User: The target is toxin YoeB from the Microgenomates group: MYNVLFTKKSLKGLDKLASTDIKRILLTLKSFTYPFPLKYNIRKMVGTIGFYRLRVGNIRIPFELDHDRKEIWIRKIAYRGSIY

The starting nanobody is: EVQLVESGGGVVQPGGSLRLSCAASGFPVRDSVMYWYRQAAGIERELIAYIFVKDYTMYVDSVKGRFTISRDNSENTMYLQMNSLRAEDTGLYYCARAEEFNMNPRRAGDAVDHWGQGTLVTVSS

Folding the sequences together gives this model.
């Protein structure tokens, strides 16, 4: 239902990960949609509207929901402690 | 200017093989998400495979195990090796490029920013 899209920035972030982690993230995101399945570790980002963070092991994936277009925009992909 | 030129289509018997090429210019193939689509008569274009970061590939179920997507960054060319061809594989085959990646390819045209003109594959006895 919702399309999962990667920006140029998030693709660069994905490309920096180890190959096994890339595979794990792609499998996790293959069926990723809204409403979010309960199995996903997702938190709403405090003080925002439509911004969330998905956790996959030690990897953090900030993403944005666009309900009008039914899109999930992967904004960043990075290991924990790789910041901001 | 971005250009995509497909080649390698032709007539082949069922069970046969073909290798399609997509020669790219104006951008490095290694930096883009690249797709193969096909279009049978009277049907919308359908995604069949794509290749992106670190040469990870995805295939639709109907071609898994028979088709292999690859690229040669030194020749700036993407390939589609098609084995065990069937009549239902007949169609016009397009390569395509996107800078953004749409993981849910049912609406794959939404992210594509360049299409080739296509190369015809005919599987008939």
């Amino acid at each position: 239902m919702y399309n999962v899209l990667f920006t140029k920035k998030s693709l660069k972030g994905l490309d920096k990960l180890a190959s096994t982690d890339i595979k794990r993230i792609l499998l996790t995101l293959k069926s990723f949609t809204y409403p979010f399945p309960l199995k996903y570790n997702i938190r709403k980002m405090v003080g925002t509207i439509g911004f969330y963070r998905l956790r996959v092991g030690n990897i953090r994936i900030p993403f944005e929901l666009d309900h009008d277009r039914k899109e999930i925009w992967i904004r960043k992909i990075a290991y924990r402690g790789s910041i901001y | 200017e971005v250009q995509l030129v497909e080649s390698g289509g032709g007539v082949v018997q069922p069970g046969g093989s073909l290798r399609l090429s997509c020669a790219a210019s104006g951008f490095p193939v290694r930096d883009s998400v690249m797709y193969w689509y096909r279009q049978a008569a009277g049907i919308e274009r359908e995604l069949i495979a794509y290749i992106f970061v670190k040469d990870y590939t995805m295939y639709v179920d109907s071609v898994k195990g028979r088709f292999t997507i690859s690229r040669d960054n030194s020749e700036n060319t993407m390939y589609l090796q098609m084995n065990s061809l069937r009549a239902e594989d007949t169609g016009l085959y397009y390569c395509a490029r996107a800078e953004e990646f749409n993981m849910n390819p049912r609406r794959a045209g939404d992210a594509v920013d360049h299409w080739g003109q296509g190369t015809l594959v005919t599987v008939s006895s």

Expert: Nothing here rests on measurement; all structures and effects are predicted.

User: Numbering each chain sequentially, tell me what swapping the binder's tyrosine 56 to proline does to affinity for the target.

Expert: It lowers predicted affinity sharply. In CDR2, Tyr56 lies against the target's Ile22, Lys23 and Leu26 and hydrogen bonds to the backbone of Ser19. With proline, no reliable bound arrangement emerges. Losing the ring and constraining the loop's backbone may both contribute.

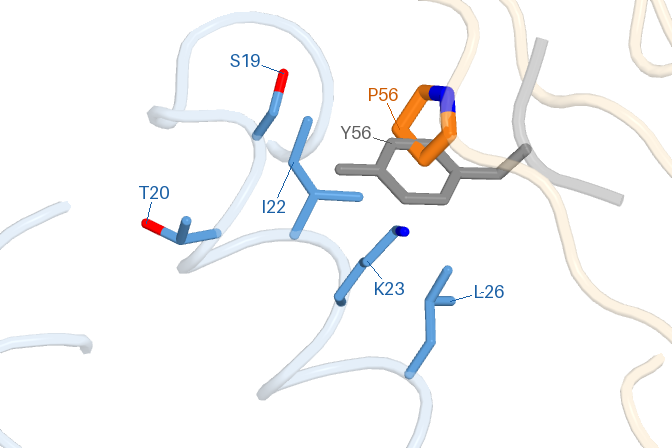
Tyrosine 56 to proline, with the old side chain gray, the new one orange, and target residues including Ser19, Ile22, Lys23 and Leu26 blue. Only one of the repeated predictions is pictured each time, with dashes for its possible hydrogen bonds; the discussion ignores those that don't recur across predictions.

User: Is binding preserved in the valine 53 to asparagine variant?

Expert: Yes, predicted binding is essentially preserved. Val53 in CDR2 touches the target's Leu14 and Asp15, whereas asparagine hydrogen bonds to Asp15 and the Leu11 backbone. Among other shifts, the binder's Lys54 loses its hold on target Leu17 and Ile22, so gains and losses may cancel. The swap is not kept.

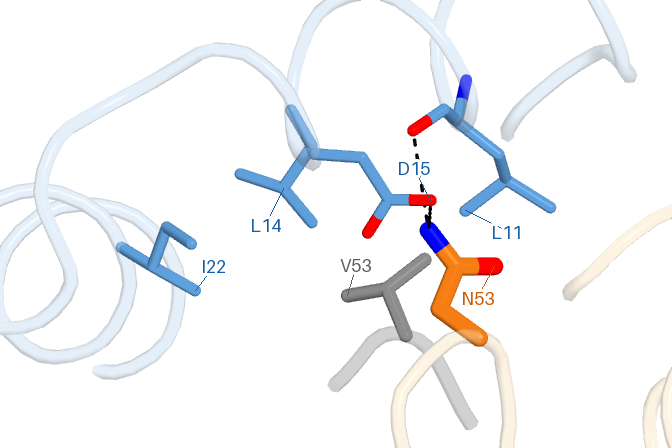
Valine 53 to asparagine, beside target Leu11, Leu14 and Asp15.

User: Does glutamate 100 to isoleucine weaken the interaction?

Expert: No, the modelled interaction is essentially unaffected. This CDR3 residue rests on the target's Trp73 either way. Isoleucine also reaches target Leu5, without evident benefit, so glutamate stays.

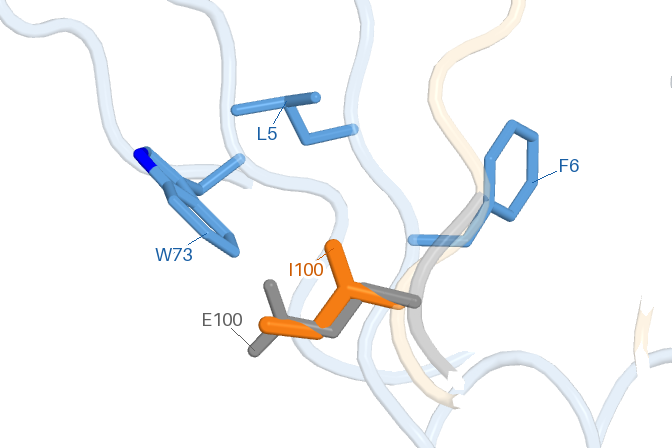
Glutamate 100 to isoleucine, with target Leu5, Phe6 and Trp73.

User: Does lysine 54 to tyrosine compromise recognition of the target?

Expert: Yes, recognition is predicted to suffer. Lys54 in CDR2 contacts the target's Asp15 and Ile22 and hydrogen bonds to the Leu17 backbone. The tyrosine variant cannot be placed with confidence, perhaps because a rigid, neutral ring is a poor substitute for a flexible chain ending in a positive charge.

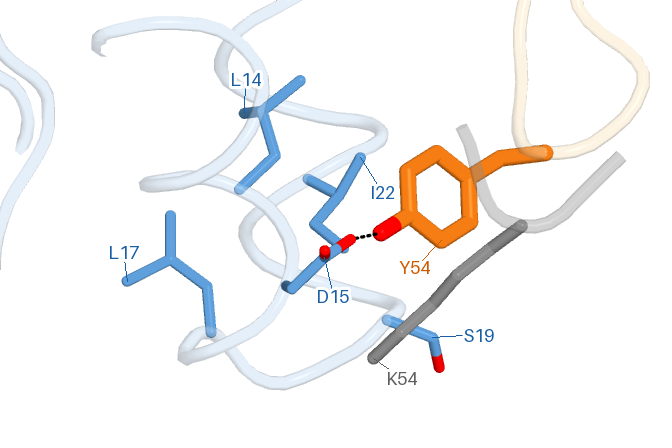
Lysine 54 to tyrosine, near target Asp15, Leu17 and Ile22.

User: Is the valine 33 to tyrosine variant expected to keep, gain or lose binding?

Expert: It is expected to lose some binding. Val33 in CDR1 only grazes the target's Leu11, yet tyrosine leaves the binder's placement uncertain. That faint contact does not explain the loss, though there may be too little room for a ring.

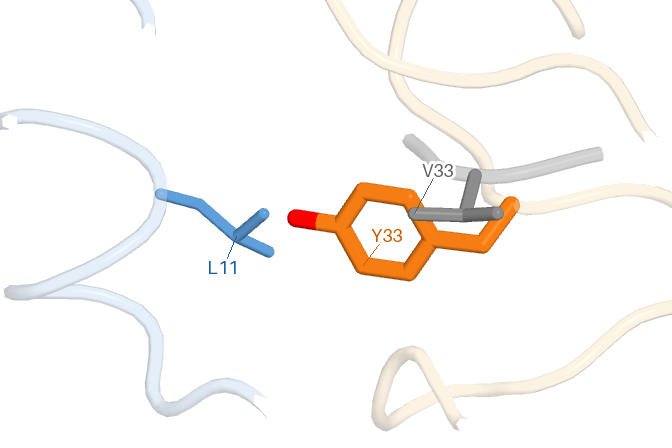
Valine 33 to tyrosine, with target Leu11.

User: Does the binder bind better with asparagine 102 to methionine?

Expert: No, about the same in the prediction. Both side chains lie against the target's Asn3 and Leu5, suggesting that this CDR3 position does not depend on an amide. The binder's Phe52 picks up target Leu11, but the starting design remains the best design so far.

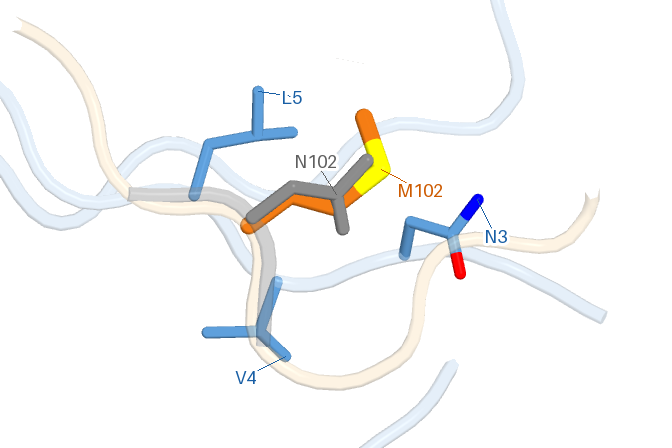
Asparagine 102 to methionine, alongside target Asn3, Val4 and Leu5.

User: Tell me what lysine 54 to methionine does to affinity.

Expert: It lowers computed affinity, and no dependable complex emerges. Methionine is long and flexible like lysine, but it cannot donate a hydrogen bond to the target's Leu17 backbone or offer a positive charge near Asp15. Shape alone appears insufficient.

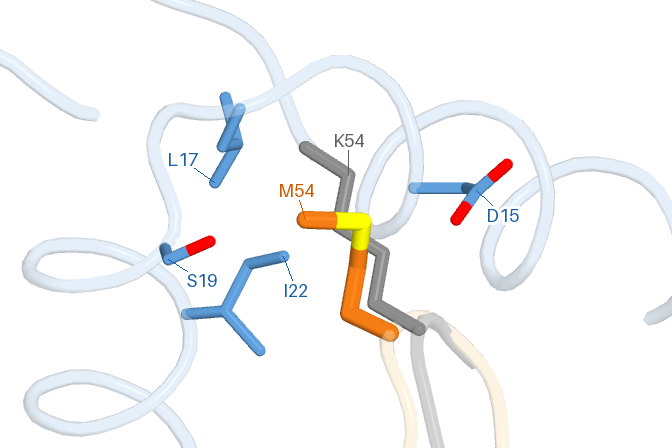
Lysine 54 to methionine, laid onto the earlier design's pose, with target Asp15, Leu17 and Ile22.

User: Is binding preserved in the glutamate 100 to glutamine variant?

Expert: Yes, it is predicted to be essentially preserved. Glutamine sits against the target's Trp73 as glutamate does. Together with the isoleucine result, this suggests that the negative charge is dispensable. The swap is not carried forward.

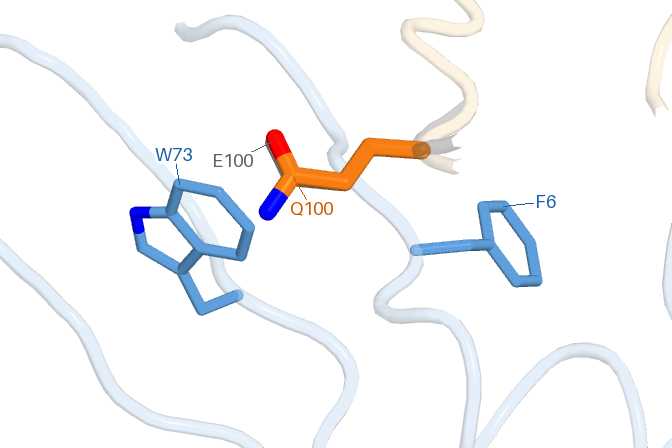
Glutamate 100 to glutamine, near target Phe6 and Trp73.

User: Does valine 53 to threonine weaken the interaction?

Expert: No, the computed interaction hardly changes. Threonine keeps valine's branched shape and hydrogen bonds to the target's Asp15, but gives up Leu14, while the binder's Phe52 gains target Leu11. Trading a nonpolar contact for a polar one again seems to break even, and valine stays.

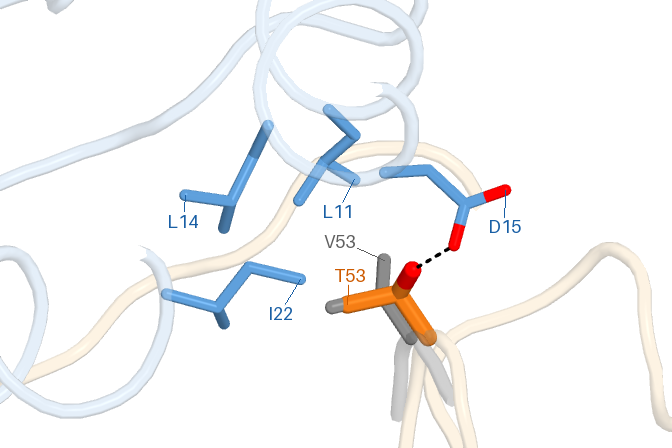
Valine 53 to threonine, with target Leu11, Leu14 and Asp15.

User: Does arginine 107 to lysine compromise recognition?

Expert: No, predicted recognition is unaffected. Arg107 in CDR3 merely brushes the target's Asn3, and lysine makes no lasting contact. With the charge conserved, there is probably little to lose. Arginine is retained.

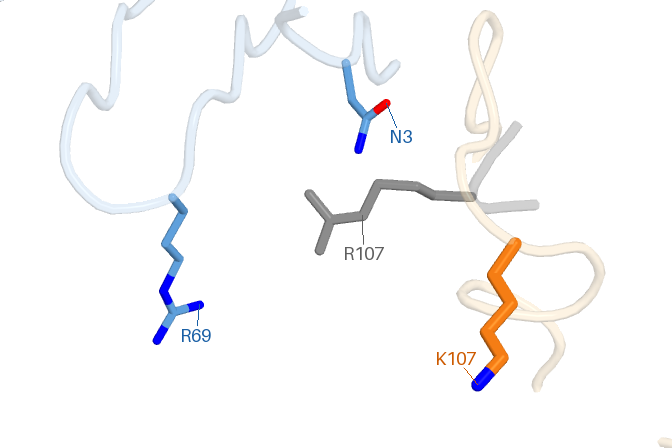
Arginine 107 to lysine, with target Asn3 and Arg69.

User: Should the lysine 54 to asparagine variant keep, gain or lose binding?

Expert: It is predicted to lose some binding, and its position on the target is unclear. Asparagine can donate hydrogen bonds, but may be too short to reach the target's Leu17 backbone. Like tyrosine and methionine, it also removes the positive charge beside target Asp15, a plausible common cause.

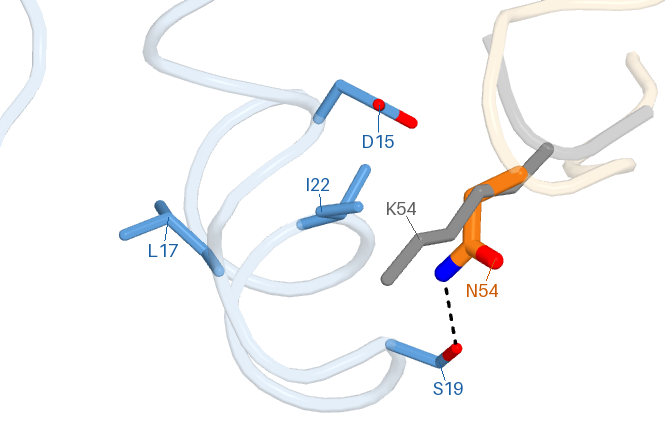
Lysine 54 to asparagine, beside target Asp15, Leu17 and Ile22.

User: Does the binder bind better with asparagine 104 to isoleucine?

Expert: No, modelled binding is worse. Asn104 in CDR3 sits against the target's Asn3, and the isoleucine variant finds no convincing fit. A branched, nonpolar side chain may suit this polar neighbor or the loop's shape poorly.

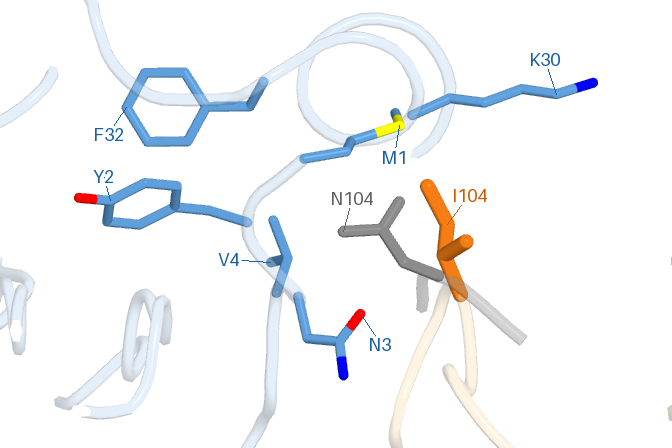
Asparagine 104 to isoleucine, with target residues including Asn3, Val4 and Lys30.

User: Tell me what methionine 103 to leucine does to affinity.

Expert: It raises predicted affinity, making this the best design so far. Met103 in CDR3 pairs its backbone with that of the target's Val4 and contacts strand residues Val4 and Phe6 and helix residues Leu26, Leu29 and Lys30. Leucine keeps the backbone bond and still touches Val4, Phe6 and Leu29. Its narrower reach does not explain the gain, but a less flexible side chain may settle more readily into this hydrophobic pocket.

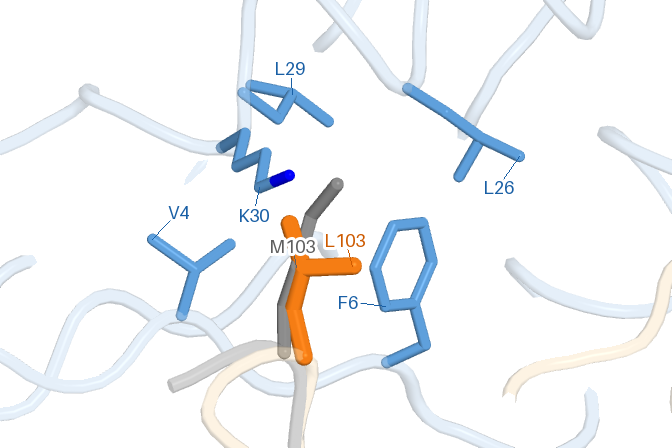
Methionine 103 to leucine, among target Val4, Phe6, Leu26, Leu29 and Lys30.

User: With Leu103 carried forward, is binding preserved in the glutamate 99 to tyrosine variant?

Expert: No, predicted binding is greatly reduced. Glu99 in CDR3 lies against the target's Lys8, holding it through a salt bridge and a hydrogen bond between their backbones. Tyrosine yields no trustworthy complex, probably because it cannot supply the opposite charge, though its bulk could also interfere.

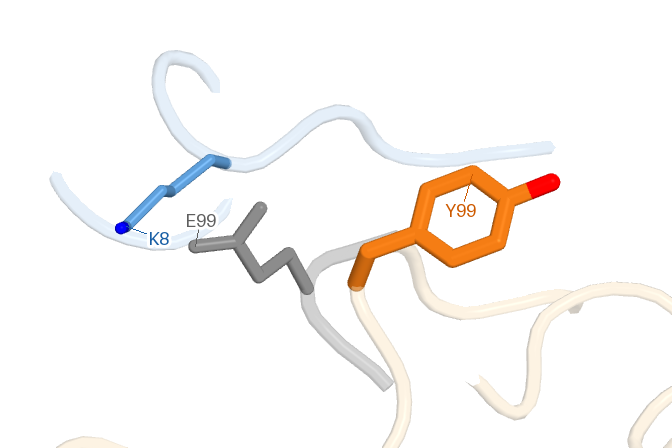
Glutamate 99 to tyrosine, beside target Lys8.

User: Does alanine 111 to glutamine weaken the interaction?

Expert: No, the modelled interaction tightens greatly. Ala111 in CDR3 has no consistent contact, whereas the longer glutamine reaches the target's Leu5. The binder's Asp31 and Glu100 also come against target Lys12 and Thr7, respectively. Fuller coverage of the target's strand may account for the gain. Gln111 joins Leu103 in the best design so far.

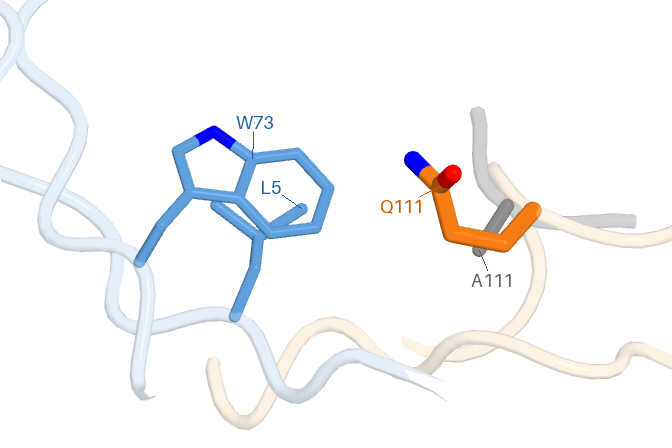
Alanine 111 to glutamine, with target Leu5 and Trp73.

User: Does phenylalanine 101 to tryptophan compromise recognition?

Expert: Yes, predicted recognition is severely compromised. Phe101 in CDR3 pairs backbones with the target's Phe6 and nestles against Phe6 and Leu11. Tryptophan keeps all this and adds target Leu26, but the binder's Leu103 loses target Phe6, and the contacts with target Lys12 and Thr7 disappear. The larger ring may crowd the hydrophobic surface it shares with Leu103.

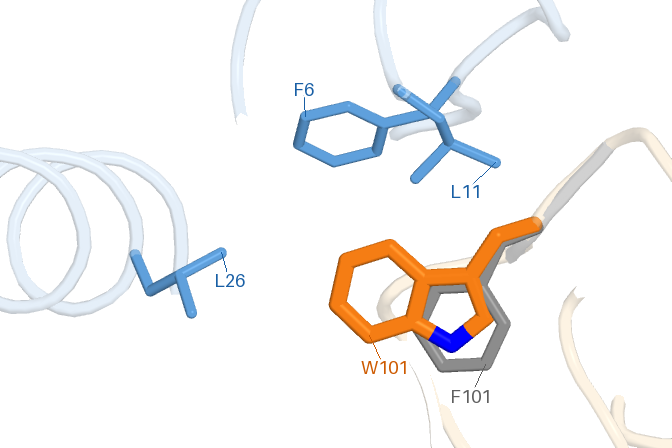
Phenylalanine 101 to tryptophan, among target Phe6, Leu11 and Leu26.

User: Is the leucine 103 to isoleucine variant expected to keep, gain or lose binding?

Expert: It is expected to lose a great deal. Isoleucine retains leucine's contacts and adds the target's Leu26 and Lys30, and its binder neighbors gain hydrogen bonds. However, the binder's Asp31, Glu99 and Glu100 lose their packing against target Lys12, Lys8 and Thr7. Branching next to the backbone may change how the loop sits.

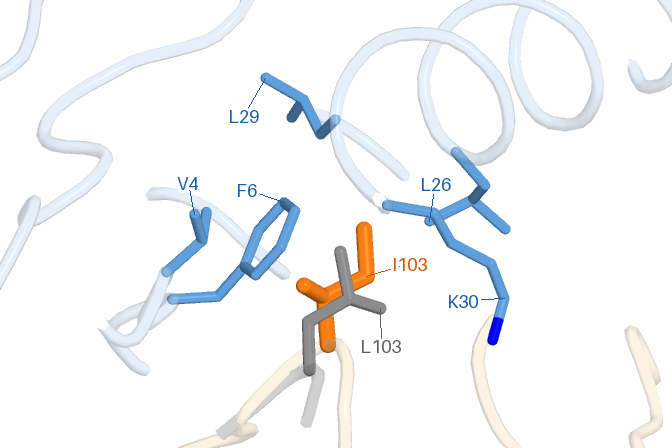
Leucine 103 to isoleucine, with target Val4, Phe6, Leu26, Leu29 and Lys30.

User: Does the binder bind better with leucine 103 to valine?

Expert: No, computed binding is far worse. Valine also keeps leucine's contacts and adds the target's Lys30, while the same packing against target Thr7, Lys8 and Lys12 is lost. Valine and isoleucine both branch at the beta carbon, unlike leucine and methionine, which points to shape as the problem. Leucine stays.

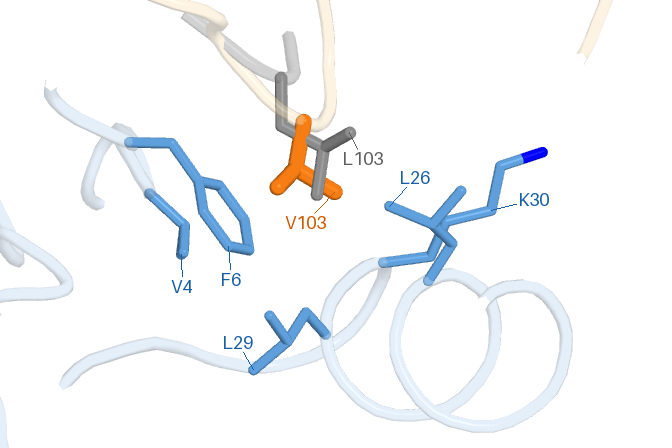
Leucine 103 to valine, near target Val4, Phe6, Leu29 and Lys30.

User: Tell me what phenylalanine 52 to isoleucine does to affinity.

Expert: It raises predicted affinity, and the swap is kept. Phe52 in CDR2 leans on the target's Leu11 and Leu26, whereas isoleucine only skims Leu26. The contacts do not explain the gain, although a smaller side chain might ease crowding. Packing against target Thr7, Lys8 and Lys12 is lost here too, so that loss alone is unlikely to explain the setbacks at binder positions 101 and 103.

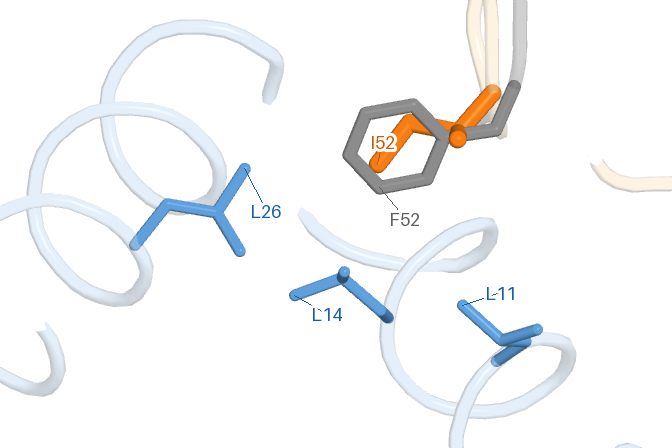
Phenylalanine 52 to isoleucine, with target Leu11, Leu14 and Leu26.

User: Which design is best overall?

Expert: The one combining methionine 103 to leucine, alanine 111 to glutamine and phenylalanine 52 to isoleucine. It is predicted to bind far better than the starting design, and its interface is modelled with confidence.

Its sequence is: EVQLVESGGGVVQPGGSLRLSCAASGFPVRDSVMYWYRQAAGIERELIAYIIVKDYTMYVDSVKGRFTISRDNSENTMYLQMNSLRAEDTGLYYCARAEEFNLNPRRAGDQVDHWGQGTLVTVSS

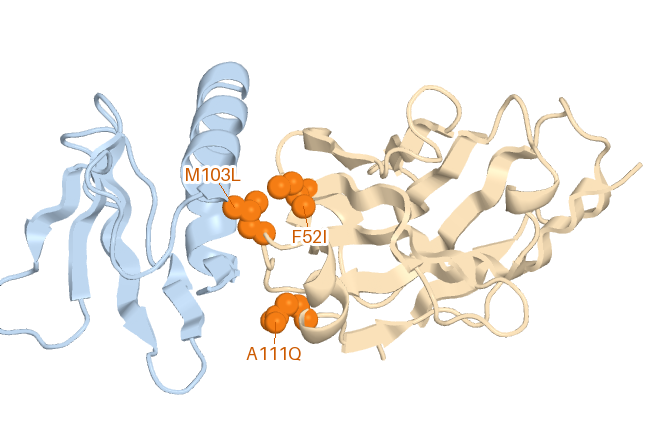
The whole final complex, with the target pale blue, the binder pale orange, and side chains that differ from the start as orange spheres.

User: What does this target want from a binder?

Expert: The predictions favor a CDR3 that runs along the target's strand, with binder Phe101 and Leu103 bonding to the backbones of target Phe6 and Val4. Their side chains need to be hydrophobic and of a particular shape: phenylalanine over tryptophan at 101, and leucine at 103 over methionine and the beta-branched isoleucine and valine. Around them, the favored binder residues are an acidic Glu99 for target Lys8, a small polar Asn104 for target Asn3, and a Gln111 long enough to reach target Leu5.

Against the target's helices, the predictions favor a positively charged Lys54 near target Asp15 and the Leu17 backbone, an aromatic Tyr56 over target Lys23 and Leu26, and isoleucine over phenylalanine at 52. They disfavor neutral replacements at 54, proline at 56, isoleucine at 104 and tyrosine at 33 or 99. Binder positions 53, 100, 102 and 107 tolerate the swaps tried without benefiting. Added contacts alone are a poor guide to predicted binding here, and the fit of each side chain appears to matter more.